Client: The target is an NlpC/P60 domain-containing protein from Sphingomonadaceae.

Target sequence: MSNIVERARAMIGVPFRLHGRSGSGLDCVGLAAVALGRDGASDVPCAYGLRSGDVARAEGWLRAAGLRPVTVARPGDLALVRPGPLQLHLMIGTGTGFVHAHAGLGRVVEMPGVSPWPVLGWWRA

Starting nanobody, numbered sequentially along the chain: QLQLVESGGGLVQAGGSMRLSCAASRNITGYVMGWHRQAPGKQRELVAKISRDFSLYADSVKGRFTISRDNTKNTVYLQMNSLKVEDTAVYYCAARSLDTGRAYWGQGTQVTVSS

Folding the sequences together gives this model.
Amino acid sequence: MSNIVERARAMIGVPFRLHGRSGSGLDCVGLAAVALGRDGASDVPCAYGLRSGDVARAEGWLRAAGLRPVTVARPGDLALVRPGPLQLHLMIGTGTGFVHAHAGLGRVVEMPGVSPWPVLGWWRA
Amino acid sequence: QLQLVESGGGLVQAGGSMRLSCAASRNITGYVMGWHRQAPGKQRELVAKISRDFSLYADSVKGRFTISRDNTKNTVYLQMNSLKVEDTAVYYCAARSLDTGRAYWGQGTQVTVSS
Repeated sequence: MSNIVERARAMIGVPFRLHGRSGSGLDCVGLAAVALGRDGASDVPCAYGLRSGDVARAEGWLRAAGLRPVTVARPGDLALVRPGPLQLHLMIGTGTGFVHAHAGLGRVVEMPGVSPWPVLGWWRA
Repeated sequence: QLQLVESGGGLVQAGGSMRLSCAASRNITGYVMGWHRQAPGKQRELVAKISRDFSLYADSVKGRFTISRDNTKNTVYLQMNSLKVEDTAVYYCAARSLDTGRAYWGQGTQVTVSS
């Protein structure tokens, strides 16, 4: 199991909180930062481009975080997904599903199986 | 089957320190360990989590509490410094298996912080 998947799974049950970067709450950017080993978020970009639905901004953040796009997913890769026309989200692929900060359920969860939303691309650390 | 037993709770003056221990019945290397607390009339909340290579804290305890683990003793600790009356709660040890996702809970230990 990659360290990224292990860190993501460790966060299951942490409450969802928009802009959250701690055990009191995480959003999808906060979860991704923890999974990538960036606790305390000191070197995580503060821009929240995912809220705009702007793919170029979201991809810019991913590159600034040191990730590269890949065509074949492996466990520990981040999926950039589009739940709606003005929405982007990040999820951590586990090989058999996804870990993500679920706003509707109010917490970090693991979803088995394929993404319920269009996957725009995969990103690897 | 993983069993968790907390110890180290009790009464402490505000500003004081206390260390909680959580003894696991088997090797904890494959688990994410954590501490939660439930104050009277409140919902249970996460205090801290620890994996092999990082820890995460609730905002209310960051800088004051430290979670640590000793895999050779199958034990997780919570060092609590600069205690406040608001830290009064039953503290629960929790574990989540990285292999199965199954969660386990201890019975809890009372911490009471007096002013």

Consultant: All the structures and binding effects here are computed predictions, and none is a measurement.

Client: The binder's G101, in CDR3, has no stable contact with the target. Is G101L predicted to make the binder less effective?

Consultant: Yes, less effective in the prediction, so the start remains the baseline. The mutant has no reliable pose. In this sequence, the loop may not accommodate a side chain in place of flexible glycine.

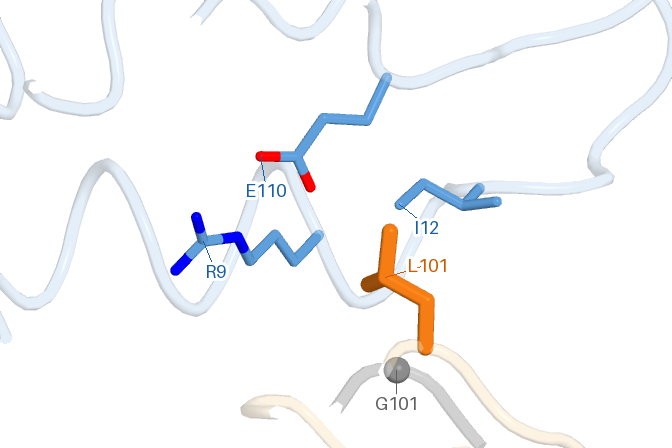
G101L overlaid on the earlier pose, with the old residue gray, the new one orange and target residues R9, I12 and E110 blue. Dashes in these pictures mark polar contacts in a single prediction; the text follows the consensus of the predictions, so the two can differ.

Client: The binder's D53, in CDR2, forms a salt bridge with target R7 but lies near the like-charged target E6. Does D53Q make it bind better?

Consultant: No, it is predicted to bind worse, and its placement is uncertain. Losing the attraction to R7 probably outweighs any relief from repulsion by E6.

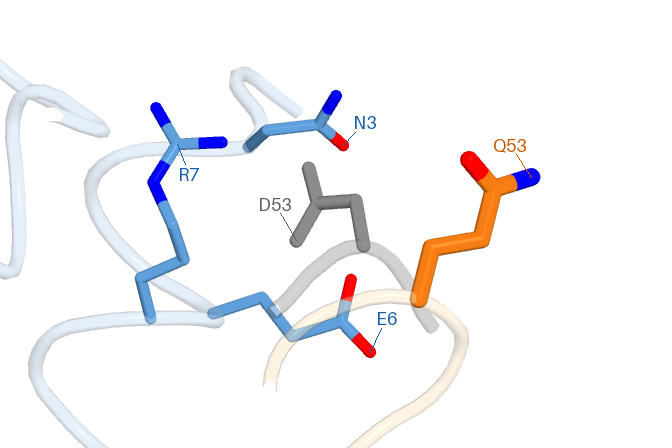
D53Q with target residues N3, E6 and R7.

Client: The binder's L56, in CDR2, rests against target M11, S22 and G23. In what direction, if any, would L56N move binding?

Consultant: Sharply downward, by prediction. No clear binding arrangement emerges. Polar asparagine is probably a poor substitute for leucine against the nonpolar side chain of M11.

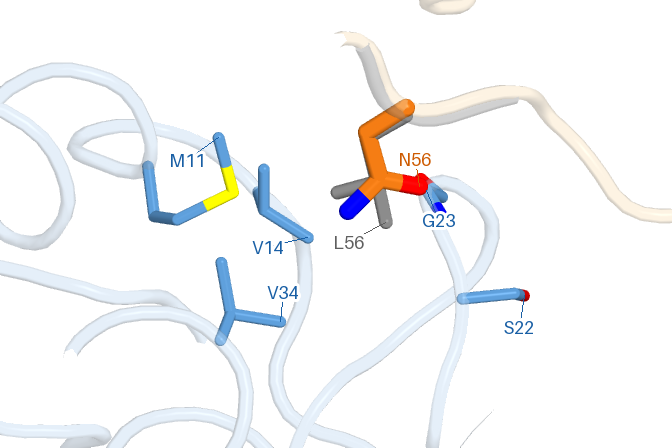
L56N overlaid on the earlier pose, with target M11, V14, S22, G23 and V34.

Client: In the binder's CDR3, L98 lies against target E6. Does L98Y weaken or strengthen binding?

Consultant: It greatly weakens predicted binding. The mutant cannot be placed with confidence, and the rigid aromatic ring may be too bulky beside this target helix.

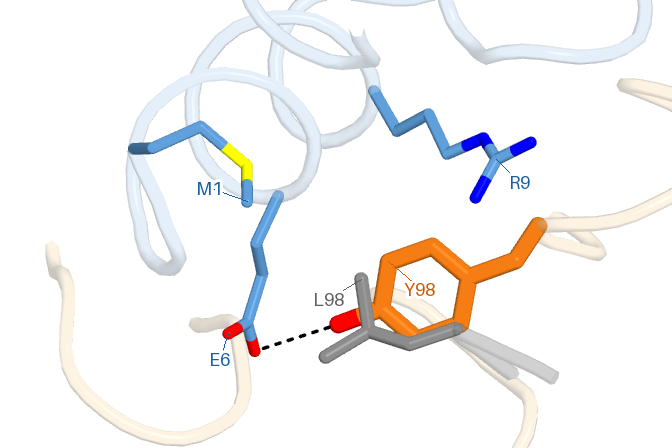
L98Y with target residues M1, E6 and R9.

Client: The binder's D53 pairs with target R7, while its neighbor F54 contacts target R7, A10, M11 and V34. Do D53G and F54Y together impair binding?

Consultant: Yes, predicted binding is severely impaired, with no dependable pose. Glycine cannot form the salt bridge, and tyrosine brings a hydroxyl to a largely nonpolar patch. Either change could be responsible.

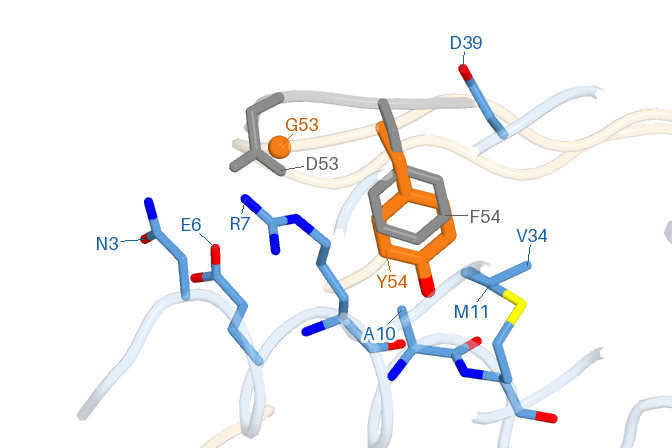
D53G and F54Y overlaid on the earlier pose, with target N3, E6, R7, A10, M11, V34 and D39.

Client: The binder's K49, in CDR2, hydrogen-bonds to the backbone of target A10 and leans on A10 and V14. Does K49W render the binder less effective?

Consultant: Yes, it is expected to be far less effective. Its position is unresolved. Tryptophan probably cannot reproduce the way slender lysine reaches the target backbone.

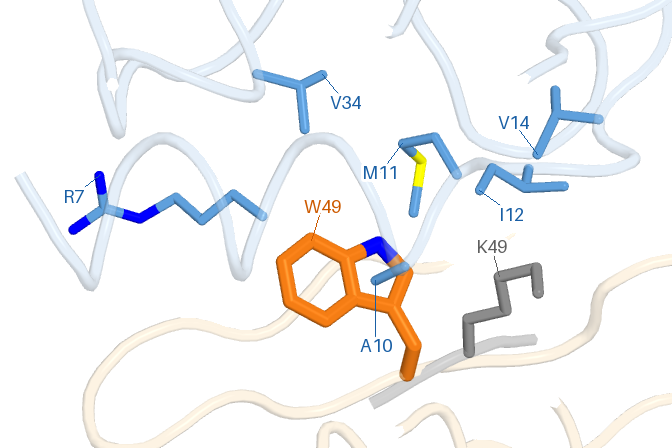
K49W with target residues R7, A10, M11, I12, V14 and V34.

Client: The binder's Y57, in CDR2, shares a backbone-to-backbone hydrogen bond with target G23, and its R96, in CDR3, contacts target I12. Quick question: does Y57V with R96K improve binding?

Consultant: No, modelled binding is much worse, and no trustworthy pose results. Valine might disturb the backbone pairing, or lysine might cover I12 less well, but the effects cannot be separated.

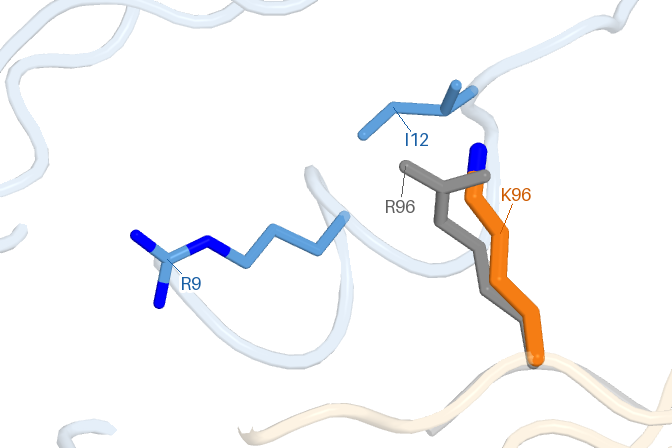
R96K overlaid on the earlier pose, with target R9 and I12.

Client: The binder's D99, in CDR3, makes no lasting target contact. Which way, if any, would D99S move binding?

Consultant: Upward, in the prediction, so this mutant becomes the baseline. S99 makes no lasting contact either, and the binder's R96 loses its packing against target I12. The contacts don't explain the gain.

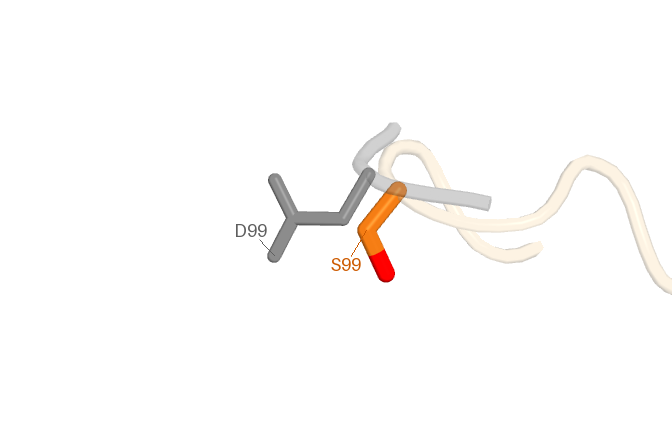
D99S, with no target residue close enough to be drawn.

Client: In that baseline, the binder's R52, in CDR2, has a hydrogen bond to target N3 and a salt bridge to target E6. Does R52S weaken or strengthen binding?

Consultant: It weakens computed binding considerably, leaving the pose in doubt. Serine is short and uncharged, so it probably cannot replace both interactions.

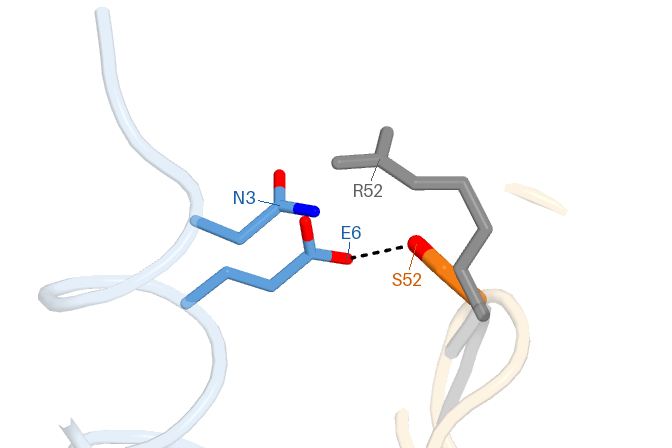
R52S with target residues N3 and E6.

Client: The binder's S51, in CDR2, only grazes target A10, and its Y57 bonds to the backbone of target G23. Do S51Y and Y57H impair binding?

Consultant: Yes, binding is predicted to be impaired. There is no reliable pose to show why. Crowding near A10 and poorer support for the backbone bond are both possible.

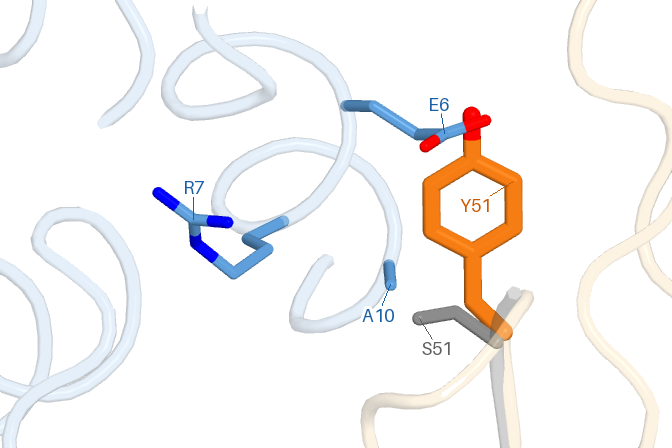
S51Y overlaid on the earlier pose, with target E6, R7 and A10.

Client: With D99S in place, the binder's L56 still contacts target M11, S22 and G23. Does L56N make this baseline less effective?

Consultant: Yes, far less effective by prediction, again without a settled pose. The same result in both backgrounds suggests that this position needs a nonpolar side chain.

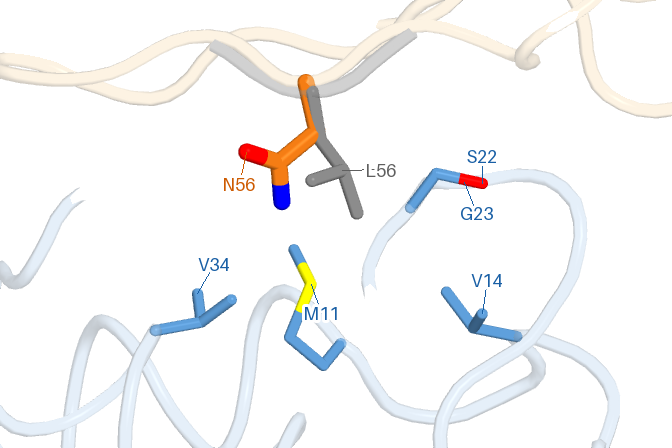
L56N superimposed on the earlier pose, with target M11, V14, S22, G23 and V34.

Client: Take that same L56, along with the binder's S97 in CDR3, which has no persistent target contact. Do L56I and S97N make it bind better?

Consultant: Yes, predicted binding goes up a great deal, and both changes join D99S in the baseline. I56 keeps the contacts with target M11, S22 and G23, N97 has no persistent contact, and the binder's L98 now also reaches target R9. Isoleucine may fit more snugly, or asparagine may reshape CDR3, but neither can take sole credit.

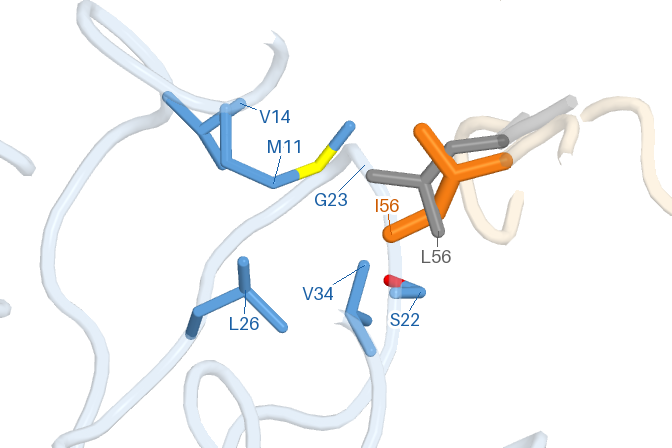
L56I with target residues M11, V14, S22, G23, L26 and V34.

Client: The binder's S51 and R96 just brush target A10 and I12, respectively. In what direction would S51G with R96P move binding?

Consultant: Steeply downward, as computed, with no well-defined pose. Glycine loosens a backbone and proline constrains it, so altered loop shape may matter more than those light contacts.

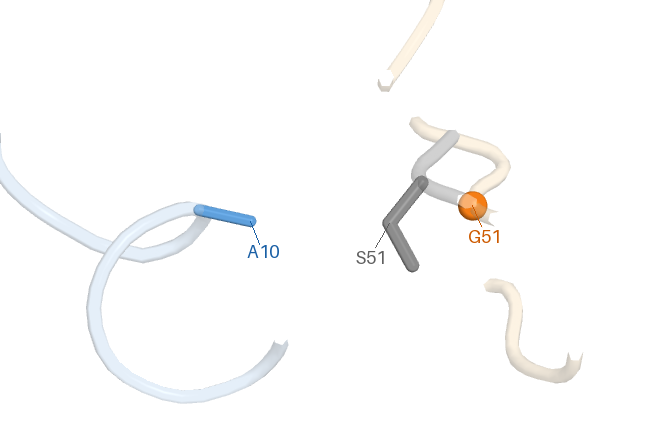
S51G with target residue A10.

Client: Does R96Q alone, at that light contact with target I12, weaken or strengthen binding?

Consultant: It weakens predicted binding. Q96 skims target R9 and I12. The binder's K49 loses its contact with target V14, while its D53 no longer sits near target E6. Arginine may help position the wider interface.

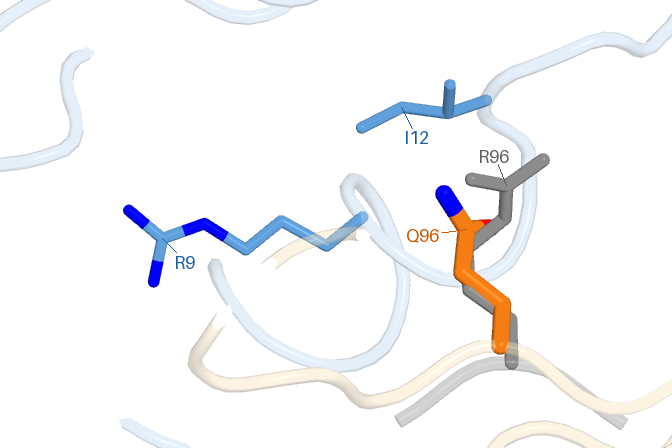
R96Q with target residues R9 and I12.

Client: The binder's F54 now rests on target R7 and V34, and its I56 on target M11, S22 and G23. Do F54Y and I56V impair binding?

Consultant: Yes, modelled binding is badly impaired, and the placement is unclear. The added hydroxyl may be costly to bury, or the smaller valine may leave a gap. Both mutants containing F54Y fare poorly, but neither isolates it.

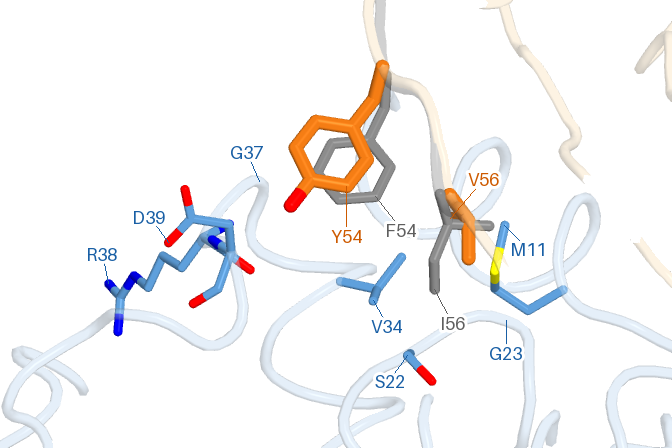
F54Y and I56V overlaid on the earlier pose, with target M11, S22, G23, V34, G37, R38 and D39.

Client: The binder's R52 engages target N3 and E6, and its L98 lies against target E6 and R9. Do R52Y and L98T render it less effective?

Consultant: Yes, it is predicted to be much less effective, with no convincing pose. Tyrosine lacks the charge for a salt bridge and threonine offers less nonpolar surface, so both could loosen the hold on this helix.

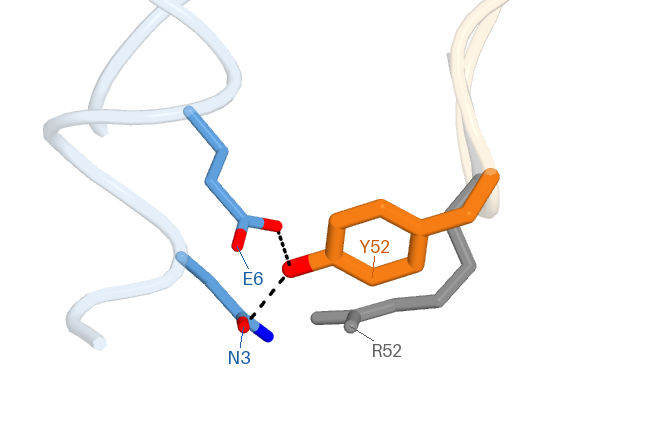
R52Y with target residues N3 and E6.

Client: With the binder's S51 grazing target A10 and its L98 against target E6 and R9, do S51Y and L98S make it bind better?

Consultant: No, it is expected to bind far worse. The binder adopts a different pose, with Y51 against target R7, A10 and M11, and S98 only brushing target N3, E6 and R7. The ring may displace the binder while serine gives up leucine's packing, so new contacts need not mean a better design.

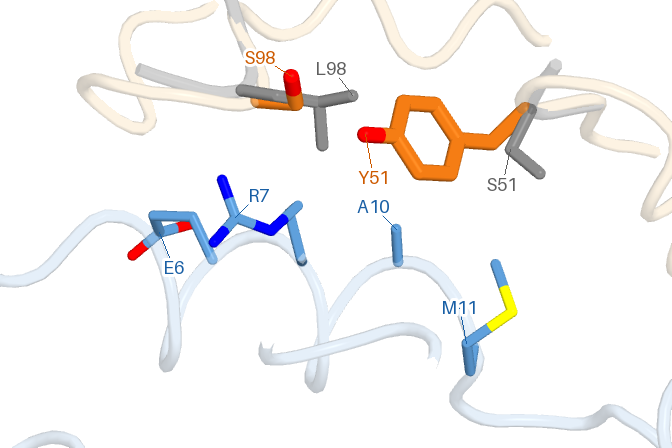
S51Y and L98S, with the old binder overlaid on the new pose, beside target E6, R7, A10 and M11.

Client: The binder's T29, in CDR1, has no regular target contact, while its R52 bonds to target N3 and E6. Which way would T29I with R52S move binding?

Consultant: Downward, in the prediction, so the baseline stands. I29 gains no regular contact, S52 hydrogen-bonds to target E6, and the binder's K49 loses its packing against target V14. A neutral hydrogen bond probably replaces the salt bridge only in part, consistent with the earlier loss from R52S alone.

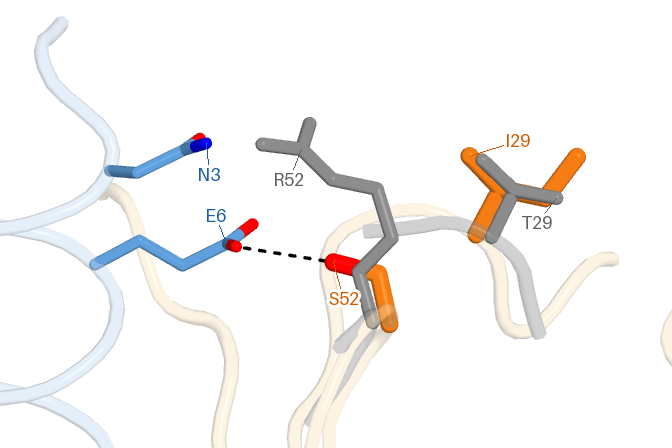
R52S and T29I with target residues N3 and E6.

Client: The binder's G101 still has no stable target contact. On the baseline carrying L56I, S97N and D99S, does G101L weaken or strengthen binding?

Consultant: It strengthens predicted binding, and the change is kept. L101 nestles against target R9, I12 and E110. The binder's R96 regains its packing against I12, and its L98 adds a backbone hydrogen bond to R9. Since G101L ranks worse on the starting sequence, the intervening changes may arrange CDR3 so that leucine fits.

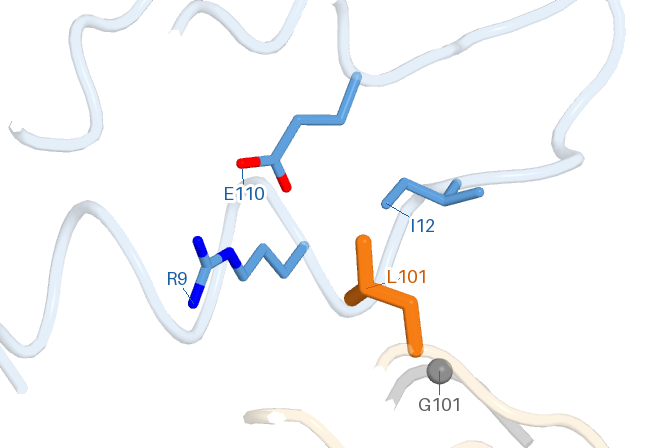
G101L with target residues R9, I12 and E110.

Client: Which mutant ranks best overall?

Consultant: The one carrying L56I, S97N, D99S and G101L. Its predicted binding is far better than the start's, and its interface is modelled with confidence.

Its sequence: QLQLVESGGGLVQAGGSMRLSCAASRNITGYVMGWHRQAPGKQRELVAKISRDFSIYADSVKGRFTISRDNTKNTVYLQMNSLKVEDTAVYYCAARNLSTLRAYWGQGTQVTVSS

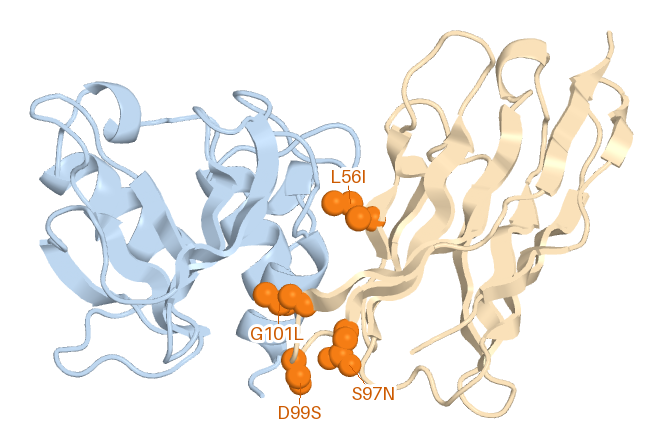
The whole final complex, with the target pale blue, the binder pale orange and the side chains that differ from the start as orange spheres.

Client: What does this target want from a binder?

Consultant: The predictions favor a CDR2 that matches the charges on the target's first helix, with positive R52 facing target E6 and negative D53 facing target R7. They also favor slender K49 reaching the backbone of target A10 and I12, and nonpolar F54 and I56 around target M11.

The binder's Y57 pairs with the backbone of target G23, and its framework D59 bonds to target R17, S22 and S24. Its V32 and L46 lie against target A10 and G23, respectively. No mutant varies D59, V32 or L46, so their preferences are unknown.

In CDR3, the predictions favor R96 against target I12 and leucines at 98 and 101 around target R9, although L101 helps only in the background with I56, N97 and S99. They disfavor removing the charges at binder positions 52, 53 and 96, making 56 polar, and placing large aromatic rings at 49 or 98. Tyrosine at 51 or 54, proline at 96 and small polar residues at 98 also look unfavorable, though that evidence comes only from paired changes.